# Fitting a nanobody to a GntR family regulator

How does a binder grip a surface that offers so little to hold? This site on a GntR family transcriptional regulator combines alanine-rich helices with charged side chains and neighboring loops. A nanobody must cover small methyl groups while compensating any charges it takes out of water. All structures and binding effects here are computed, and none has been tested experimentally.

Target sequence: MNQASRPQSVDTAPATGRASDAIVSQIQQRILSGELAHNSPLPSERDLMEQFSASRTVIREAVAALASRGFLEAKPRYRPIVRKPGYDTALNSVGSIVELMLRQEDGVRSLFQARVFVERGLVRDAATSATREDIAALKDALAANERAIPESDAFFATDVAFHGVLYRIPQNPLFPTLHAAYASWLAPHWCQMLRSPERNQVNFASHQAIYTAILERDPDAAEEALVTHLDTAWNHVRETFGLD

Starting nanobody: EVQLVESGGGLVQPGGSLRLSCAASGFTFSDAFMSWVRQAPGKGLEWIGRIFQAGVTDYNPSLKSLVTISRDNSKNTLYLQMNSLRAEDTATYYCARFSKFAVPYYYDVDGLDYWGQGTTVTVSS

This is the structural model for those sequences.
């Protein structure tokens, strides 16, 4: 239901449960729409009082209600932090189970195989369906990845960003959420990986091959380039963790 | 106690330049990934870019020609240079730190664990 078609969604009602409920609904919508980003600080009490023409008490009640519903995280000495609900909660629960499984040899292999399965499809879709804007985003991510070759922490971050573009191209909100969960599952193990500018150069060249195949609208070449890239990454994982 | 304090904001004419600073304390600055984010009045947050420990930078593609992020690890200071400023660059500008183990998204503020209070830049004739 469009909030704008209801003239009573935000009114001048006194500091009652109805007044704070309307403010809660408005802030919640701004969180869900992305106007208030995940992990960003909430606007100040003064700003909210002004925006809603509401007393400090009413604003504090609304903030407390949002926090109790899981939309805000209170931190001492900081403004509350916005928490956007989504598939992240379900995937974080699966992520905890996967972390226990990662203590077993088969867990790491299973996570890697799942990544290959999903990204093969994503790269084929990108090769056929990526827009001009999507291609520009891949190019920009590739350029950042190239600049990061000498600095392995930066290379990891830009590697994640490059693959992340592939997850956004289908415009299905499940895929970016899956990418975030996947990256979070792997991030604690990143520091155990053998890393060097030489290996970064190899991985960059693989990303370049994927980009070129997508630009040329060749889904078979894009899939082959991705599979080759991830097979090389798997060999590095096997070396790092002593897997056969 | 982690503190990030932005400074250098103010009124600037269109076409002008401005350099913002962020003084950091309460953590090992040289080990941190740092970001700038801005918020125009009534708008959502817009990620500007990030800088890694040794100075490699990564920018929002829509802003990459307008901004330069740098750092001085000996002074625990992060900088944002902005050139050819326009009215739409009027915003509150925030300095923020990534969690060391977070996985930052290219276009997102996820993983930013500490934020400054912001400094306001107004571009007006």
């Amino acid at each position: 239901m469009n909030q704008a078609s209801r003239p009573q969604s935000v009114d001048t009602a006194p500091a009652t449960g109805r007044a704070s409920d309307a403010i809660v609904s408005q802030i919640q919508q701004r969180i869900l729409s992305g106007e208030l980003a995940h992990n960003s600080p909430l606007p100040s009490e003064r700003d909210l009082m002004e925006q809603f023409s509401a007393s400090r008490t009413v604003i504090r009640e609304a903030v407390a209600a949002l926090a109790s519903r899981g939309f805000l995280e209170a931190k001492p000495r900081y403004r509350p932090i916005v928490r956007k609900p989504g598939y992240d909660t379900a995937l974080n629960s699966v992520g905890s189970i996967v972390e226990l499984m990662l203590r077993q040899e088969d867990g790491v292999r299973s996570l890697f195989q799942a990544r290959v399965f999903v990204e093969r499809g994503l790269v084929r879709d990108a090769a056929t369906s990526a827009t001009r804007e999507d291609i520009a985003a891949l190019k920009d991510a590739l350029a950042a990845n190239e600049r990061a070759i000498p600095e392995s922490d930066a290379f990891f971050a830009t590697d994640v960003a490059f693959h992340g573009v592939l997850y956004r191209i289908p415009q299905n909100p499940l895929f970016p959420t899956l990418h975030a969960a996947y990256a979070s599952w792997l991030a604690p193990h990143w520091c155990q990986m053998l890393r060097s500018p030489e290996r970064n150069q190899v991985n960059f060249a693989s990303h370049q091959a994927i980009y070129t195949a997508i630009l040329e609208r060749d889904p078979d070449a894009a899939e082959e380039a991705l599979v080759t890239h991830l097979d090389t990454a798997w060999n590095h994982v096997r070396e790092t963790f002593g897997l056969d | 106690e982690v503190q990030l304090v932005e400074s250098g904001g103010g009124l600037v004419q269109p076409g002008g330049s401005l350099r913002l600073s962020c003084a950091a304390s309460g953590f090992t600055f040289s080990d941190a990934f740092m970001s700038w984010v801005r918020q125009a009045p009534g708008k959502g947050l817009e990620w500007i870019g990030r800088i890694f420990q040794a100075g490699v930078t990564d920018y929002n593609p829509s802003l990459k020609s307008l901004v330069t992020i740098s750092r001085d690890n000996s002074k625990n200071t992060l900088y944002l240079q902005m050139n050819s400023l326009r009215a739409e660059d009027t915003a509150t500008y925030y300095c923020a730190r990534f969690s060391k183990f977070a996985v930052p998204y290219y276009y997102d503020v996820d993983g930013l664990d500490y934020w400054g209070q912001g400094t306001t830049v107004t571009v007006s004739s």

Numbering is sequential along each chain, not by an antibody scheme. Every substitution is in the binder, whose recognition loops are CDR1, CDR2 and CDR3.

## 1. A102N/P104A

What happens when CDR3 gains an amide and gives up a rigid proline?

Result: Predicted affinity rises sharply, and both substitutions carry forward. Position 102 has no lasting contact before or after. The binder shifts, with A104 against target A180 where proline met target A157. Binder D58 gains a salt bridge to target R147, while binder K64 loses its bridge to target D140. A freer loop may help, but neither substitution is isolated.

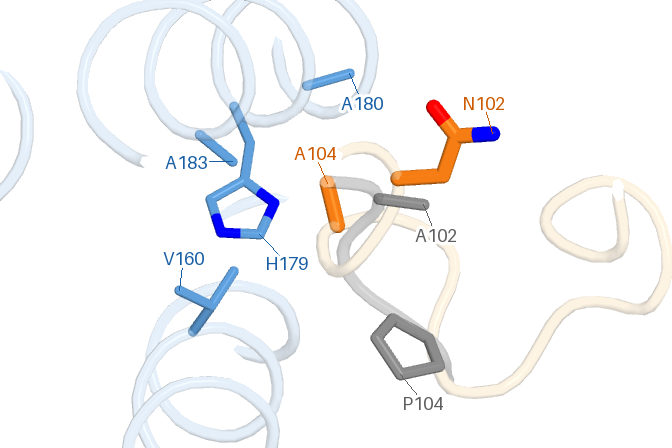
A102N/P104A near target H179 and A180, with the old binder laid onto the new pose (old side chains gray, new orange, target blue). The close-ups each come from a single predicted structure, whose polar contacts are dashed; the description keeps to bonds found in a majority of the models.

## 2. D110G/L112M

Can CDR3 trade an acid for glycine and a leucine for methionine?

Result: Predicted affinity falls. D110 formed a salt bridge with target K84 and hydrogen bonds to target Y87 and the H38 backbone; glycine only grazes the surface. Position 112 also loses its backbone hydrogen bond to target N39. Either loss could matter.

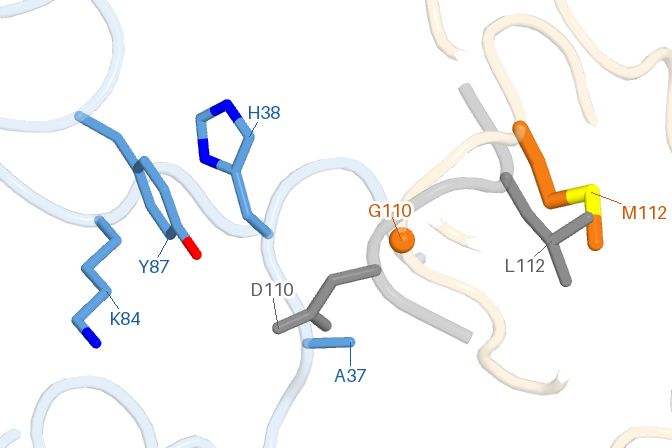
D110G/L112M near target H38, K84 and Y87.

## 3. V56L/Y105V

Suppose a CDR2 side chain grows while one in CDR3 shrinks?

Result: Predicted affinity falls steeply. V56 lay against target E151, and Y105 against target Y87 and A180. This candidate cannot be placed reliably, so crowding or lost aromatic packing remains conjecture.

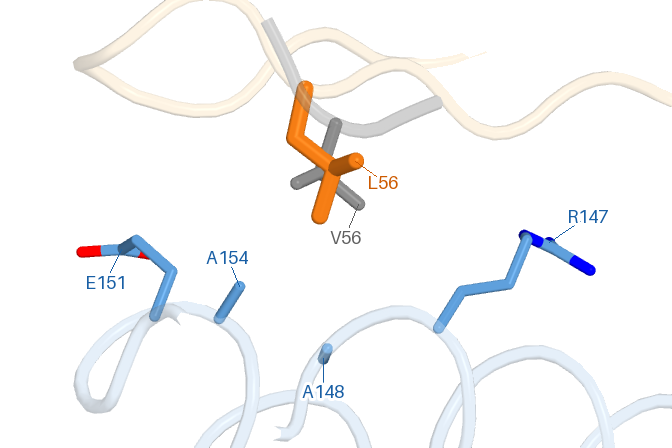
V56L near target A148, E151 and A154.

## 4. Q53S

Will a shorter polar side chain serve in CDR2?

Result: With serine, predicted affinity falls. Glutamine lay against target D153 and hydrogen-bonded to it. Serine keeps the backbone bond to target E151 and bonds to it through its side chain too, but misses D153, suggesting that reach matters.

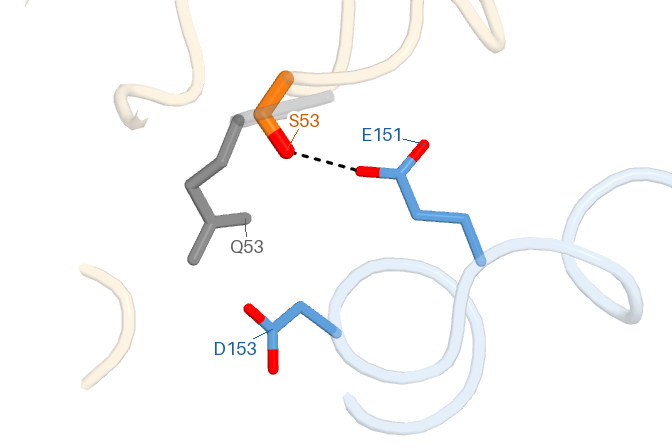
Q53S beside target E151 and D153.

## 5. A104L/D113Y

How does CDR3 take to bulkier, more hydrophobic residues?

Result: There is a large fall in predicted affinity, and no dependable pose. A104 rested on target A180, whereas D113 only brushed target N39. Leucine may overfill the space by the helix, though tyrosine could contribute.

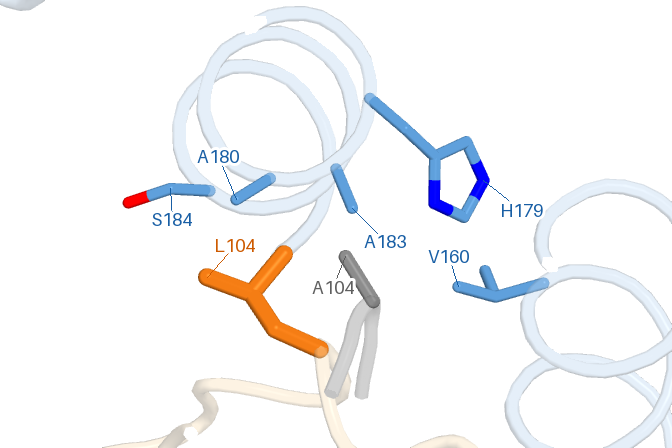
A104L near target V160, A180 and A183.

## 6. Q53N/D58A

What if CDR2 shortens an amide and sheds a charge?

Result: Predicted affinity falls greatly, leaving the binding geometry uncertain. Alanine cannot replace the salt bridge to target R147, and asparagine may not reach target D153 as glutamine did.

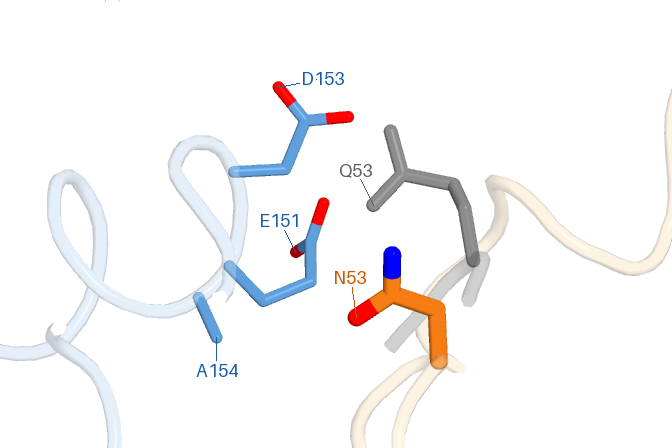
Q53N near target E151, D153 and A154.

## 7. Y107D

Can an acid stand in for this CDR3 ring?

Result: This substitution alone makes predicted affinity fall sharply. Tyrosine covered target A141 and A161. No reliable pose emerges, but aspartate probably suits those methyl groups poorly and may be repelled by target D140.

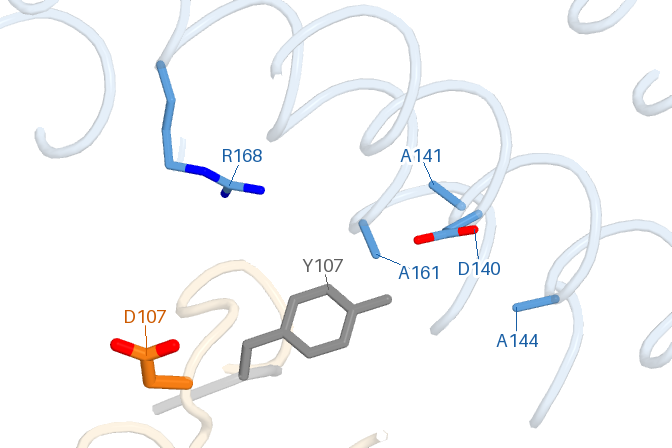
Y107D near target D140, A141 and A161.

## 8. F52I/A104N

What follows from a branched side chain in CDR2 and an amide in CDR3?

Result: Predicted affinity falls far, with no trustworthy placement. F52 covered target A154 and A157, and A104 met target A180. Removing a flat ring and adding polarity could each spoil packing against alanines.

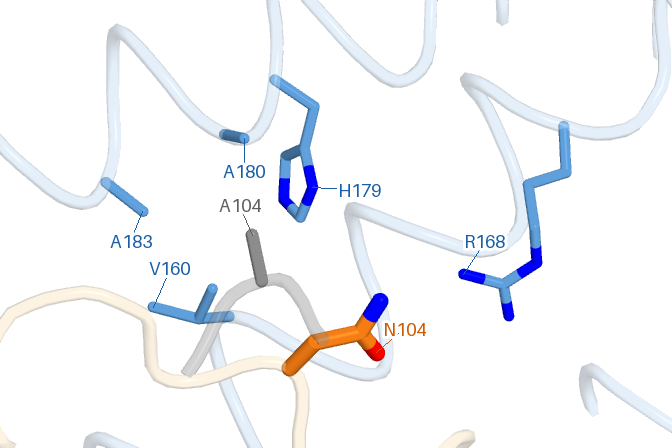
A104N, laid onto the earlier design's pose, near target H179 and A180.

## 9. A104V/Y107R

Do valine and a positive charge suit CDR3?

Result: Predicted affinity falls. Valine touches target A183 as well as A180, and arginine exchanges tyrosine's packing on target A141 and A161 for a salt bridge to target D140. Binder Y105 meanwhile leaves target A180. The new contacts apparently do not repay the lost ones.

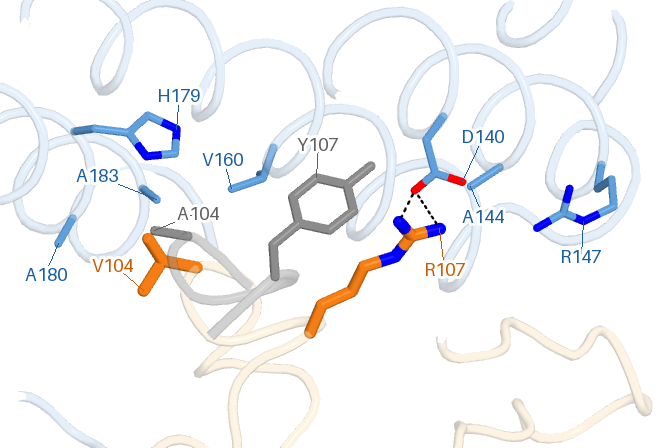
A104V/Y107R near target D140, A180 and A183.

## 10. Y105I

Is hydrophobicity without a ring enough at this CDR3 position?

Result: Isoleucine brings a fall in predicted affinity. Tyrosine reached target Y87 and A180, but its replacement finds no consistent partner. The binder shifts and loses the salt bridge to target R147, so the ring may help set its orientation.

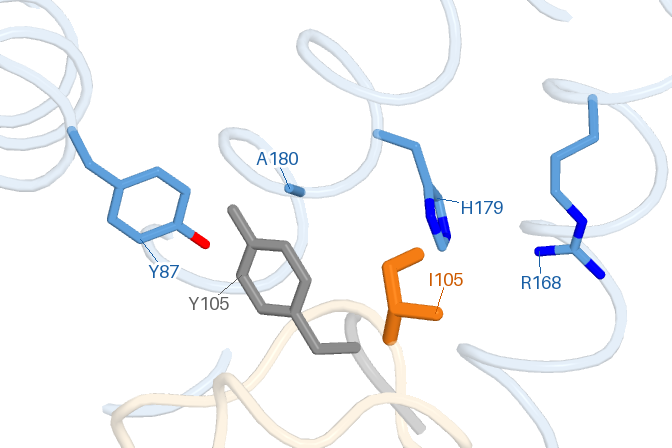
Y105I near target Y87, H179 and A180.

## 11. D58R/Y106W

What comes of reversing a CDR2 charge while enlarging a CDR3 ring?

Result: Predicted affinity falls heavily, and the pose is unresolved. Arginine may repel target R147, formerly the partner of D58. Tryptophan may also fit poorly where Y106 lay across target A157, T158 and A161.

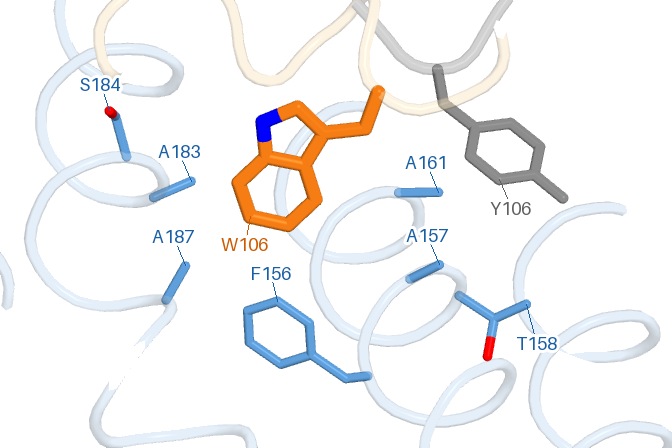
Y106W near target A157, T158 and A161.

## 12. V56E/Y106Q

How do more polar residues fare in CDR2 and CDR3?

Result: A steep fall in predicted affinity follows. Glutamate puts an acid where valine touched acidic target E151, and glutamine removes the ring covering target A157, T158 and A161. Without a credible pose, both explanations stay tentative.

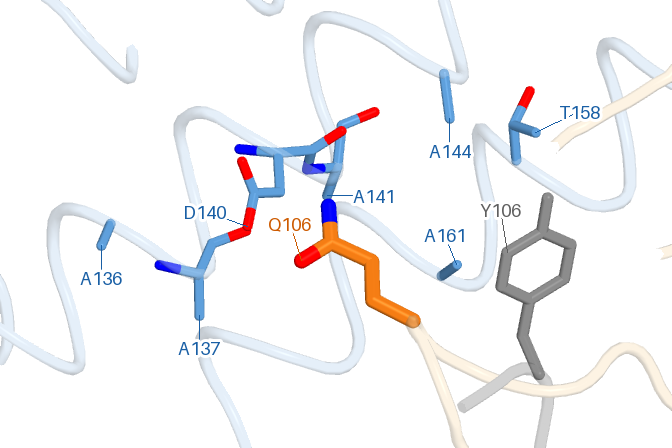
Y106Q, laid onto the earlier design's pose, with target T158 and A161.

## 13. F33W

Is there room for a larger ring in CDR1?

Result: Predicted affinity rises, making this the best design so far. Phenylalanine touched target D153; tryptophan keeps that contact and extends to target A157. Its broader face plausibly covers more of the helix.

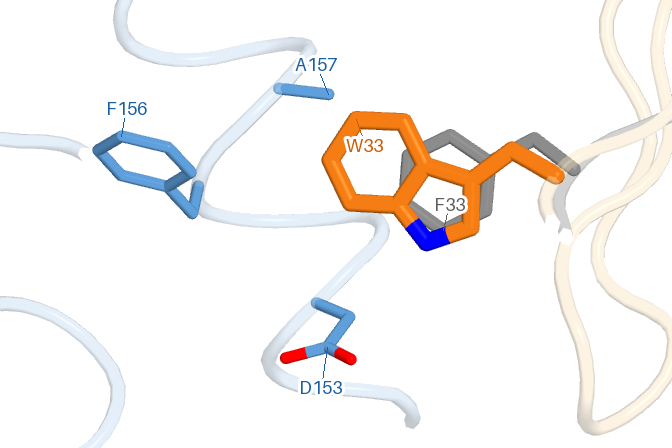
F33W beside target D153, F156 and A157.

## 14. A54K/Y107G

What if CDR2 gains a lysine while CDR3 gives up a side chain?

Result: Against the W33 design, predicted affinity falls. Lysine retains alanine's packing and backbone hydrogen bond with target E151 but adds no salt bridge. Glycine abandons target A141 and A161, and the binder shifts, breaking its bridge to target R147. Lost ring packing is a plausible contributor.

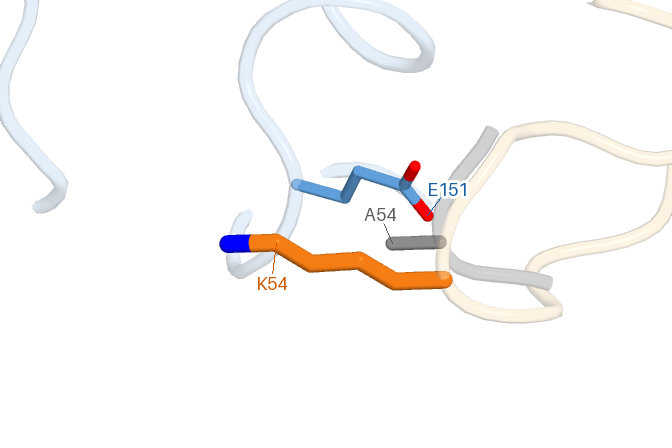
A54K beside target E151.

## 15. W33F/Q53F

Would phenylalanine work in both CDR1 and CDR2?

Result: Predicted affinity falls sharply, with no reliable docking arrangement. Position 33 surrenders the larger ring that reached target A157, and the F53 side chain cannot hydrogen-bond to target D153. The penalties may compound.

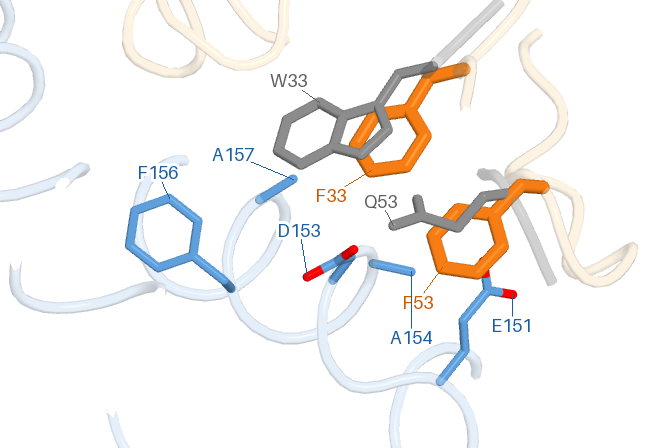
W33F/Q53F near target E151, D153 and A157.

## 16. W33R/D110I

What about adding a charge to CDR1 and removing one from CDR3?

Result: The fall in predicted affinity is large, and the placement doubtful. Arginine might pair with target D153 but sacrifices tryptophan's broad packing there, while isoleucine cannot keep the salt bridge to target K84.

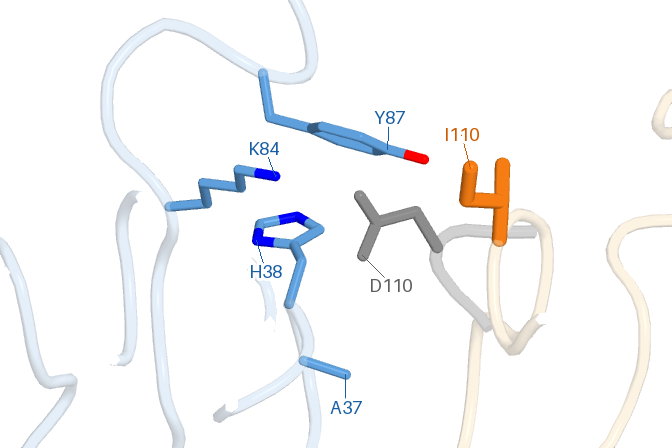
D110I, laid onto the earlier design's pose, near target K84 and Y87.

## 17. L112M/D113N

How do a flexible methionine and a neutral amide affect the base of CDR3?

Result: Predicted affinity rises, and both substitutions are kept. L112 skimmed target H38 and N39, and D113 brushed N39. Now M112 has no persistent partner and N113 only grazes target K75. These contacts do not explain the gain.

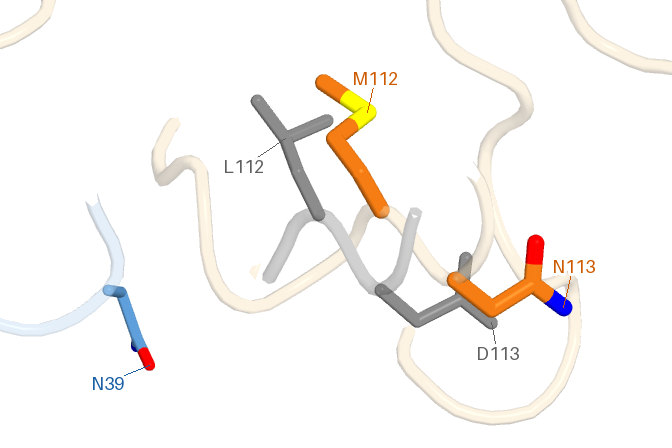
L112M/D113N near target N39.

## What this target wants

Candidate 17 is the best overall, carrying F33W/A102N/P104A/L112M/D113N. Its interface is modeled with confidence, and its predicted affinity is far above that of the start.

Final nanobody: EVQLVESGGGLVQPGGSLRLSCAASGFTFSDAWMSWVRQAPGKGLEWIGRIFQAGVTDYNPSLKSLVTISRDNSKNTLYLQMNSLRAEDTATYYCARFSKFNVAYYYDVDGMNYWGQGTTVTVSS

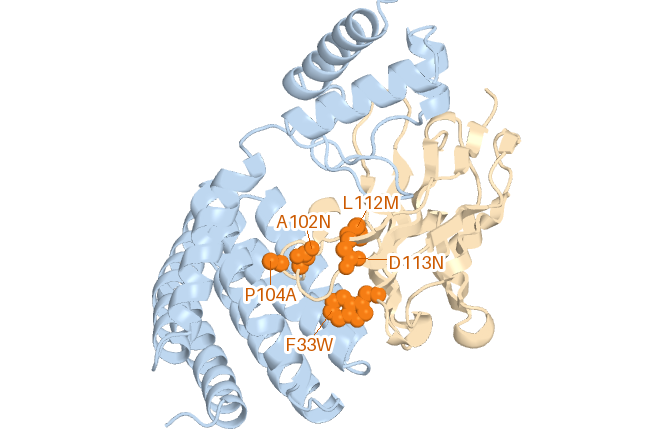
The final complex, with target pale blue, binder pale orange and side chains changed from the start as orange spheres.

The predictions favor aromatic faces over the target's alanine-rich helices: binder W33, F52 and Y105 through Y107. Single substitutions support the choices at 33, 105 and 107. Among these rings, a small A104 and a compact V56 appear preferred, though that evidence comes from paired substitutions.

Around this packing, the predictions favor polar partners of suitable length and charge, with binder Q53 reaching target D153 and binder D58 pairing with target R147. Candidates that keep D110 also fare better, although its salt bridge is absent from the final model. The predictions argue against stripping away the rings, shortening Q53, enlarging A104, removing the charge at 58 or placing an acid at 107.